Minibinder variants against prophage integrase IntA

The target is prophage integrase IntA from Thiothrix winogradskyi.

Target sequence, possibly a single domain: MSLTDVQVRNVKPKDKDYKLSDGKGLFLLVKMNDSKLWRFNYHFQKKEKSLSVGAYSEVSLKMARQKRDEARRLLDEGKDPSLEKRLKKQLNARGRSQLS

Starting binder: MKEFLRSLSPEQLDRMHDLVHRVMSADDIEEAIAELAAEEGISADTIRFLYAFADAVIDQDGDSDEVYDYLMYLRNQ

Predicted structure:
Amino acid sequence: MSLTDVQVRNVKPKDKDYKLSDGKGLFLLVKMNDSKLWRFNYHFQKKEKSLSVGAYSEVSLKMARQKRDEARRLLDEGKDPSLEKRLKKQLNARGRSQLS
Amino acid sequence: MKEFLRSLSPEQLDRMHDLVHRVMSADDIEEAIAELAAEEGISADTIRFLYAFADAVIDQDGDSDEVYDYLMYLRNQ
Repeated sequence: MSLTDVQVRNVKPKDKDYKLSDGKGLFLLVKMNDSKLWRFNYHFQKKEKSLSVGAYSEVSLKMARQKRDEARRLLDEGKDPSLEKRLKKQLNARGRSQLS
Repeated sequence: MKEFLRSLSPEQLDRMHDLVHRVMSADDIEEAIAELAAEEGISADTIRFLYAFADAVIDQDGDSDEVYDYLMYLRNQ
């Protein structure tokens, strides 16, 4: 079942955290404190893994889907999307703040 | 909580990490916490705390591997 922009915009907090699925491992986690967070759940090498995609509304449904689709392409290549994201962040951090 | 983590072998920490991710993957989080507490003989409050910690790590632009790293860090404090 796929989400719509209207559904995402109109979600409200409940008395517990809950999920709204967009399919293919992407869901919106709606927190009791009204935080709305995109996450991607997947399996890699027989382990269940979870990856932050970002916060709504900074990350739109369209952007979240793009990030999910990128992660799934990496999985198809046998790569772990979480590791690839961490390596990219580490390389960027080293390239910009390398100590002498 | 630090005392609990300090008591774990590396293998037990890895098991706790896996259990937390089973909670994170469940459709109903509170139901999963209760089921895993009964299954593993660990208090529901302990599992809930570990879940909340992992949840907070991922909320800070994190992932499952970073959860493991932070649990190990706390264990070694």

Every structure and every outcome described here is a computational prediction, not a measurement.

1. G62T/D65N. In the starting design, the first parent, binder loop residue G62 makes a backbone-to-backbone hydrogen bond with target S52. Binder D65, in helix 5, forms a salt bridge with target K49 but lies near the like charge of target D80. The variant ranks far lower, and no reliable binding pose emerges. A branched threonine may disturb the backbone pairing, or the lost charge may matter; this pair alone cannot tell.

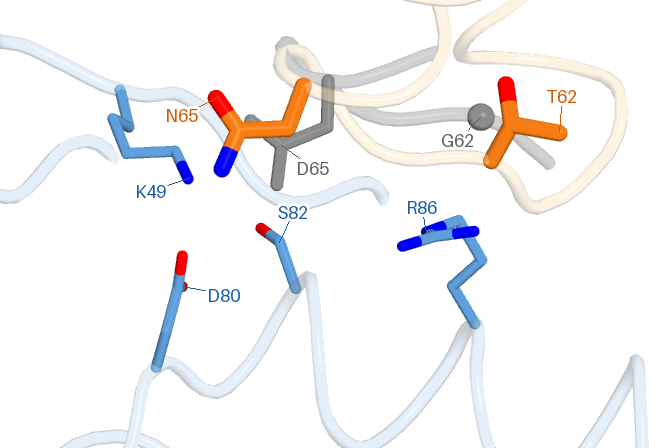
G62T/D65N near target K49, D80, S82 and R86, with old side chains in gray, new ones in orange and target residues in blue. Dashes in these pictures mark polar contacts in a single prediction; the text goes by what most predictions agree on, which may be fewer bonds.

2. D65N. This substitution alone removes the binder charge next to target K49 and D80. The variant ranks about level with the parent, which is kept. N65 hydrogen-bonds to both target residues and rests against target L83, so losing an attraction may be offset by losing a repulsion. By inference, G62T is the likely source of the damage in variant 1.

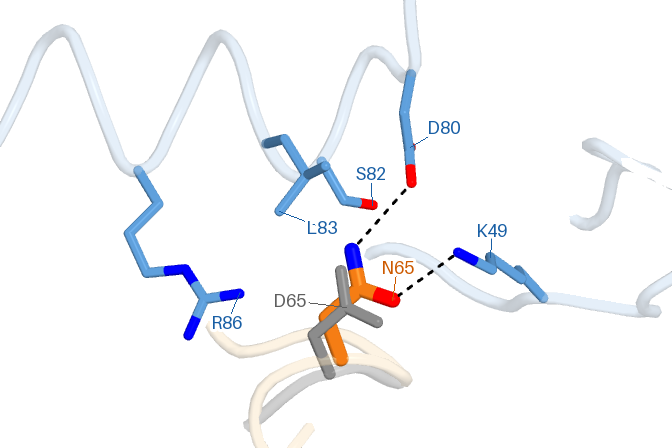
D65N with target K49, D80, S82, L83 and R86.

3. I58R/D69N. Binder I58, in helix 4, lies against target R39 and S52, with a backbone hydrogen bond to the latter; binder D69, in helix 5, has no stable contact. The pair is computed to be strongly unfavorable, leaving the binder without a dependable placement. An arginine beside target R39 would add bulk and repulsion, making it the likelier cause, though it is not tested alone.

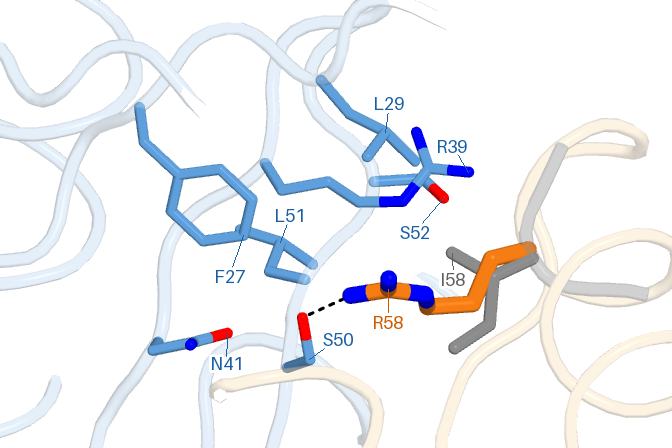
I58R among target F27, L29, R39, N41, S50, L51 and S52.

4. D55R/I58L. Binder D55, in helix 4, forms salt bridges with target K31 and R39 while sitting near target D17. Binder I58 touches target R39 and S52. This variant underperforms badly in silico, and its docking is uncertain. Reversing the charge at position 55 plausibly turns attraction to the basic target residues into repulsion, although the leucine's share cannot be separated here.

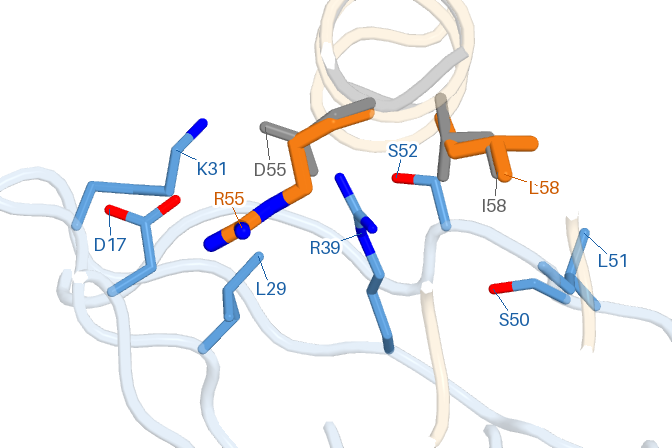
D55R/I58L laid onto the parent's pose, with target D17, K31, R39 and S50 to S52.

5. F49S/I58L. Both binder positions are in helix 4, where F49 makes no lasting target contact and I58 meets target R39 and S52. The variant is a better predicted binder and becomes the parent. L58 lies against target R39, S50, L51 and S52, while binder S49 stays out of contact. Leucine branches farther from the backbone than isoleucine and may fit this strand better, but the gain belongs to the pair. Its acceptance here also points toward D55R as the problem in variant 4.

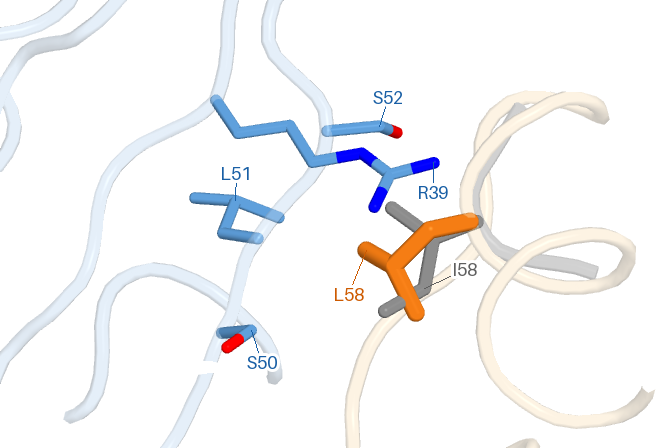
I58L beside target R39, S50, L51 and S52.

6. M24Y/D65S. Binder M24, in helix 2, hydrogen-bonds through its backbone to target K19, and binder D65 pairs with target K49. The result ranks far below the parent, with no trustworthy model of the complex. Since position 65 tolerates losing its charge in variant 2, the rigid tyrosine ring is the stronger suspect, though serine need not behave like asparagine.

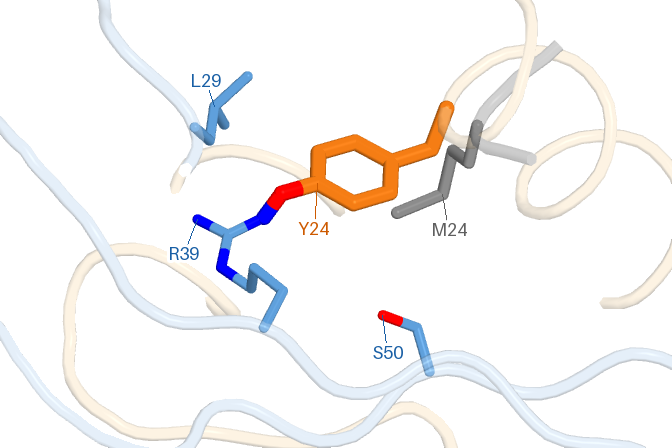
M24Y with target L29, R39 and S50.

7. E66L. Binder E66, in helix 5, rests against target R86. The substitution is computed to be highly unfavorable. L66 only grazes that arginine, and other contacts disappear: binder L58 with target S52, binder D63 with target L51, and binder S64 with target K49. A long acidic side chain near this basic target helix may help keep the whole neighboring segment seated.

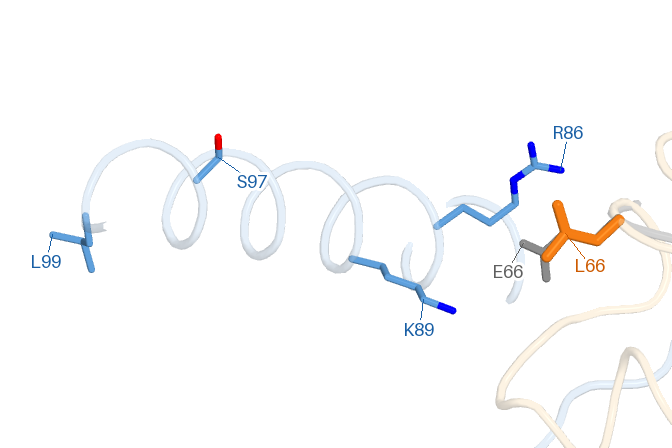
E66L with target R86, K89, S97 and L99.

8. L58V/Q60E. Binder L58 covers target R39 and the strand from S50 to S52, whereas binder loop residue Q60 has no regular partner. The variant is a much poorer predicted binder and finds no well-defined pose. Valine may be too short to span the surface that leucine covers, although an extra charge in an already acidic loop could also contribute.

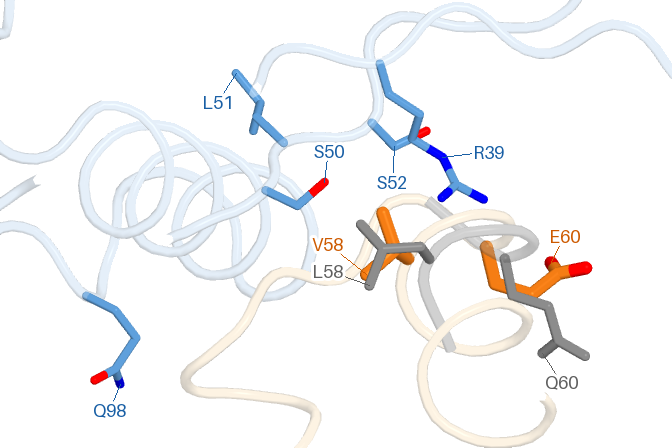
L58V/Q60E near target R39, S50, L51, S52 and Q98.

9. D14N/Q60N. Binder D14, in helix 2, forms a salt bridge with target K47; binder Q60 has no persistent contact. The ranking is essentially unchanged, and the parent stays. Neither asparagine engages the target, and binder E66 loses its contact with target R86. The bridge from position 14 appears dispensable, perhaps because binder D18 pairs with the same lysine.

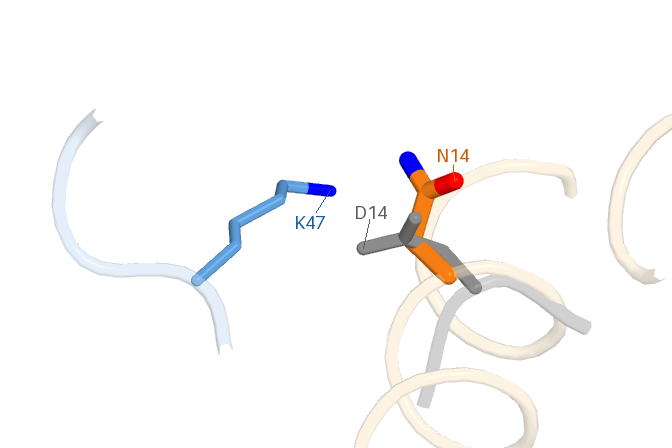
D14N and target K47.

10. E66V/Y73P. In binder helix 5, E66 leans on target R86, while Y73 has no consistent target contact. In silico, the pair underperforms severely and yields no credible pose. Either change could be responsible: valine, like leucine in variant 7, replaces the glutamate with a hydrophobic group, and proline tends to break helices.

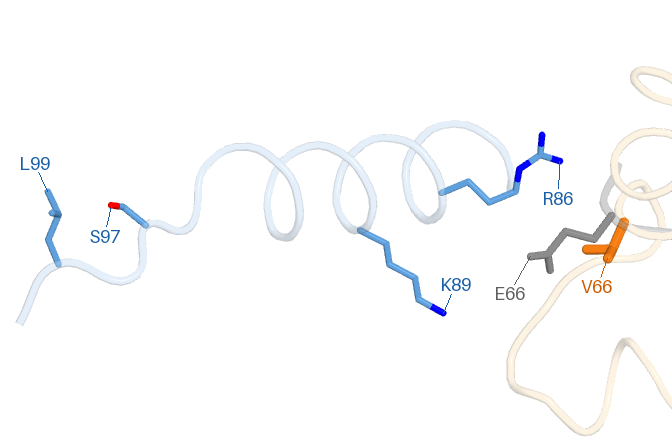
E66V near target R86, K89, S97 and L99.

11. D59W/D63Q. Binder D59, in helix 4, forms salt bridges with target K31 and R39 and touches target L37. Binder loop residue D63 sits against target L51 and S82. The variant ranks much lower, with its position on the target unresolved. Exchanging a small, charge-paired acid for a large aromatic ring is a plausible cause, though the glutamine's effect is not isolated.

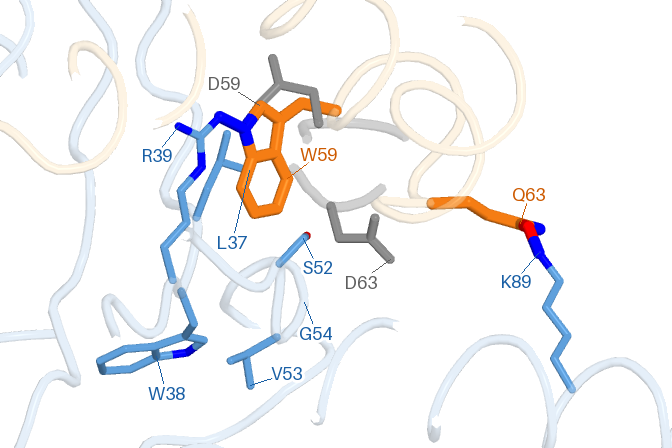
D59W/D63Q with target L37, W38, R39, S52, V53, G54 and K89.

12. D63V/S64D. Binder D63 contacts target L51 and S82. Binder S64, at the start of helix 5, touches target K49 and hydrogen-bonds to the backbone of target S50 through both its own backbone and its hydroxyl. A far poorer predicted binder results, with no reliable docking. Aspartate cannot donate the hydrogen bond that serine's hydroxyl does, and valine may also strain the adjoining loop.

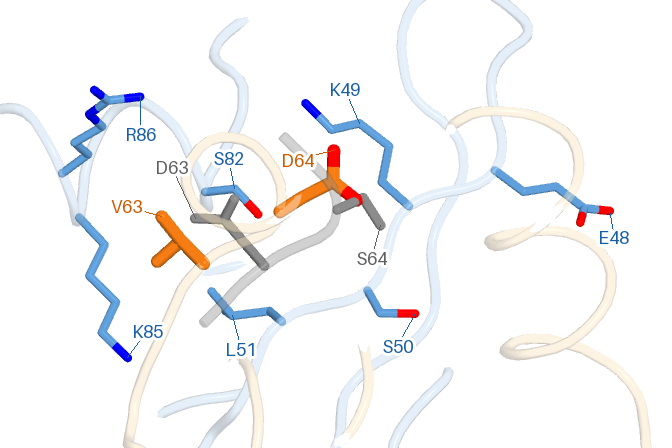
D63V/S64D beside target E48 to L51, S82, K85 and R86.

13. D63N/E66D. These conservative substitutions neutralize binder D63, which lies against target L51 and S82, and shorten binder E66, which meets target R86. The variant ranks lower. N63 keeps both contacts and adds a hydrogen bond to the backbone of target S82. D66 hardly reaches target R86, which gains a salt bridge with binder D69. The new bonds apparently do not repay the lost reach at position 66, the lost charge at 63, or both.

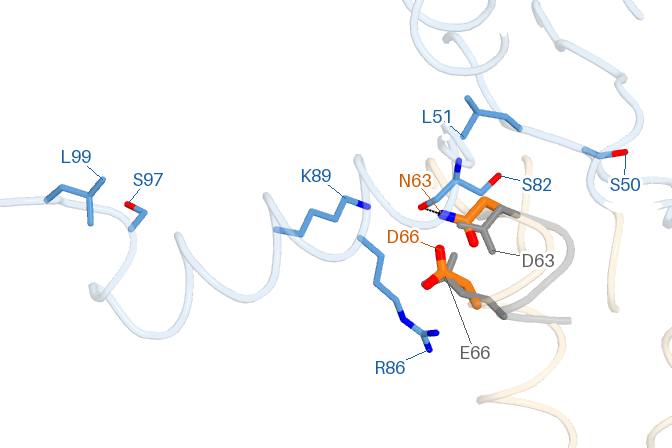
D63N/E66D with target S50, L51, S82, R86 and K89.

14. D14S/D18L. Both aspartates lie in binder helix 2 and form salt bridges with target K47. Replacing them together is computed to be unfavorable. Neither new residue holds a contact with the target. Read alongside variant 9, this suggests that the lysine needs at least one acidic partner, although a separate cost of serine or leucine is possible.

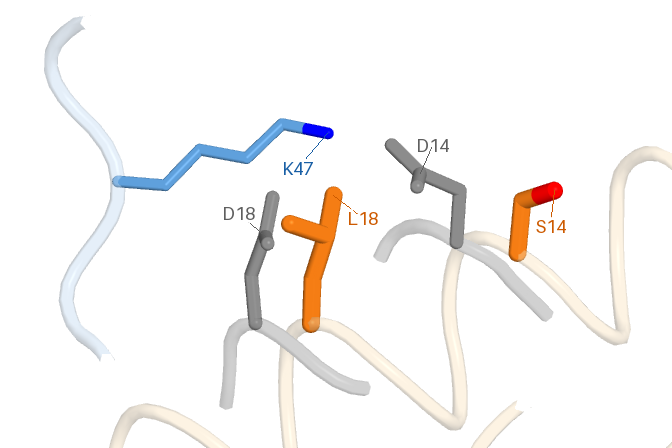
D14S/D18L and target K47.

15. S25N/S64D. Binder S25, in helix 2, hydrogen-bonds to target E48, and binder S64 holds the backbone of target S50 while touching target K49. The variant falls far below the parent in rank, and no convincing complex is modelled. S64D is shared with variant 12, which strengthens the suspicion that this serine is needed without proving it.

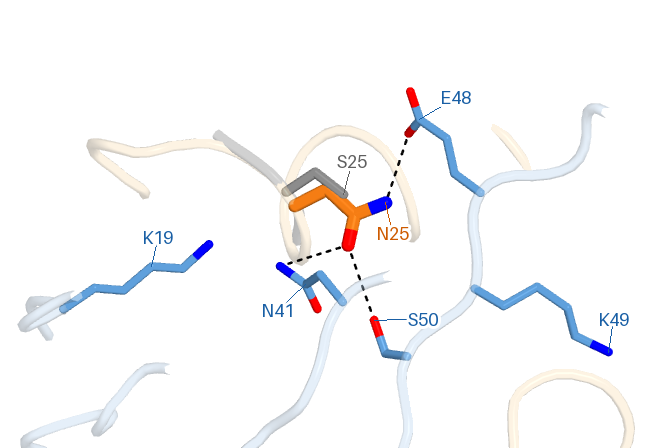
S25N near target K19, N41, E48, K49 and S50.

16. D61E/D65V. Binder loop residue D61 forms salt bridges with target K85 and K89, and binder D65 forms one with target K49. This combination underperforms in silico. E61 instead makes backbone hydrogen bonds to target S52 and K85, while V65 lies against target S82, L83 and R86. Binder E66 leaves target R86 to pair with target K89, binder D69 pairs with target R86, and binder H21 touches target K49. The original salt bridges seem to be worth more than this rearranged network.

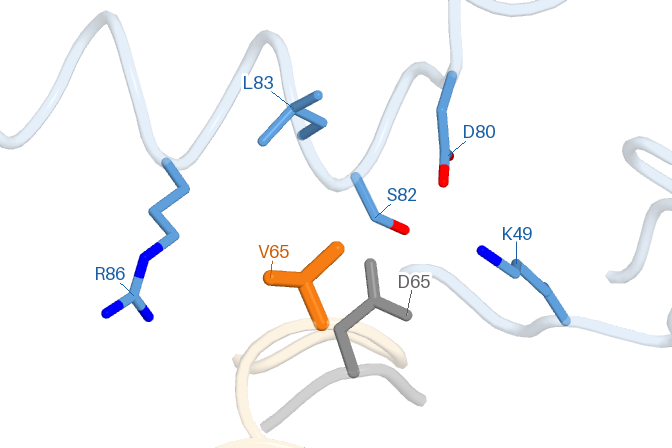
D65V with target K49, D80, S82, L83 and R86.

17. D69M/Y70E. Neither of these binder helix 5 residues has a stable target contact in the parent. The variant outperforms the parent in silico and replaces it. M69 and E70 also lack lasting contacts, so the interface does not explain the gain. An effect on helix stability or charge distribution is possible.

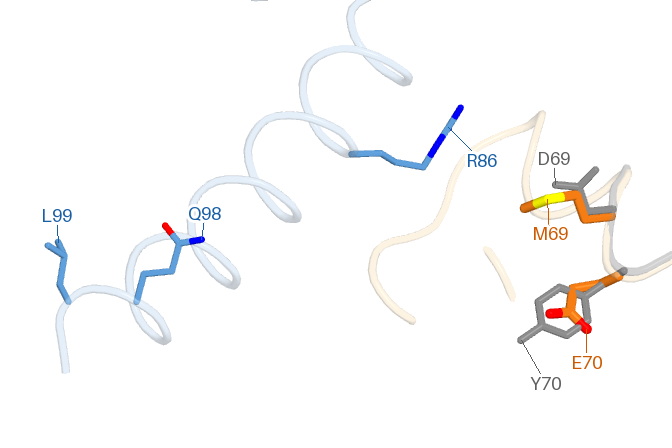
D69M/Y70E with target R86, Q98 and L99.

18. I29V/L58A. Binder I29, in helix 3, rests on target K19, and binder L58 spans target R39 and S50 to S52. Shortening both is computed to be very unfavorable, and the binder cannot be placed with confidence. Together with variant 8, this suggests that position 58 needs a side chain of about leucine's size, though each variant carries a second substitution.

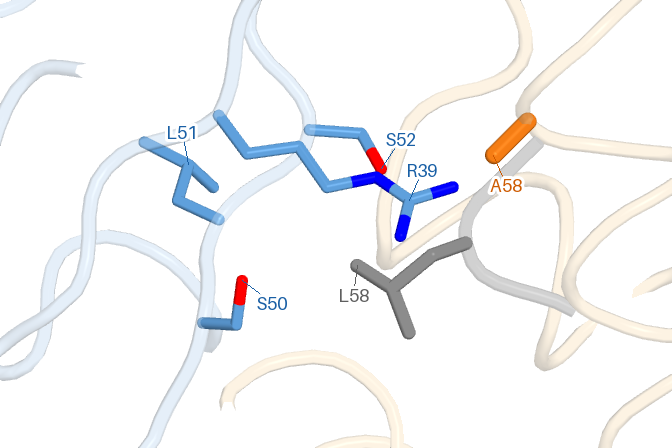
L58A beside target R39, S50, L51 and S52.

19. S25H. Binder S25, at the end of helix 2, contacts the target only through its hydrogen bond to E48. The variant ranks far higher and becomes the parent. H25 lies against target N41, Y42 and E48 and hydrogen-bonds to the backbone of target K49. Binder H21 also gains contact with target E48, and binder E30 with target K16. The imidazole ring probably fills space that serine leaves open while still satisfying a polar surface.

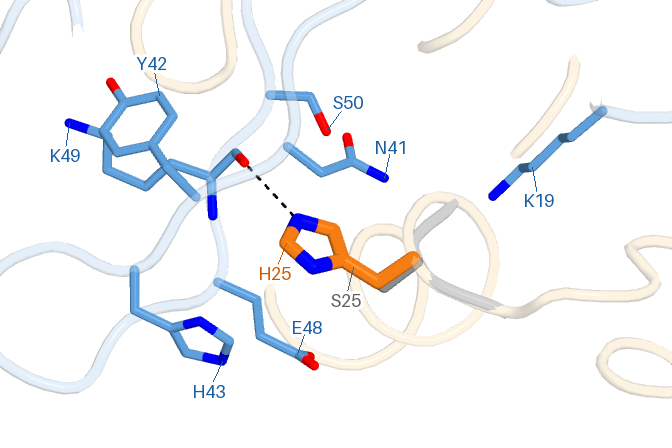
S25H among target K19, N41, Y42, H43, E48, K49 and S50.

The best design is variant 19, which carries S25H/F49S/I58L/D69M/Y70E. It ranks far higher than the starting design, and its interface is predicted with confidence.

Final binder: MKEFLRSLSPEQLDRMHDLVHRVMHADDIEEAIAELAAEEGISADTIRSLYAFADAVLDQDGDSDEVYMELMYLRNQ

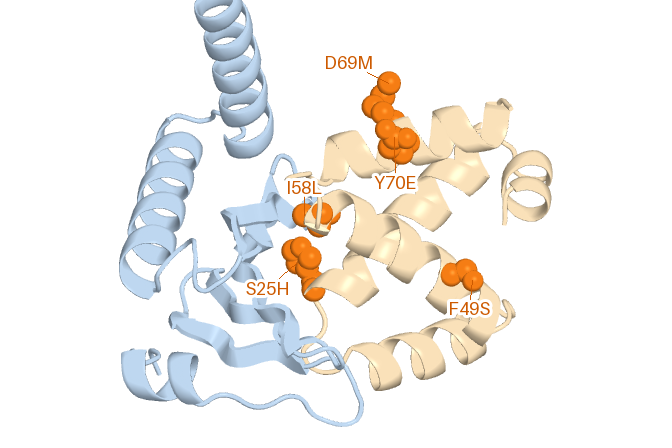
The whole final complex, with the target in pale blue, the binder in pale orange and side chains that differ from the start as orange spheres.

Against this target, the predictions favor a binder that pairs with the backbone of the target strand around S50 to S52 and offers acids to the surrounding lysines and arginines. Binder G62 and S64 supply the backbone pairing and appear best kept as glycine and serine. A medium-sized aliphatic residue, here leucine, suits position 58. Histidine at position 25, combining ring contacts with a hydrogen bond, is the only gain traced to a single substitution.

The favored designs keep binder D55 and D59 facing target K31 and R39, binder D61 facing target K85 and K89, and binder D63 and the longer E66 near target R86. They also retain an acid, such as binder D18, for target K47. Asparagine appears tolerated at binder position 14 or 65, and changes outside the contact surface can help, as at 69 and 70.

The predictions disfavor a hydrophobic residue at binder position 66. On the weaker evidence of paired substitutions, they also argue against arginine at 55 or 58, a smaller residue at 58, large aromatics at 24 or 59, threonine at 62, aspartate at 64 and proline within helix 5.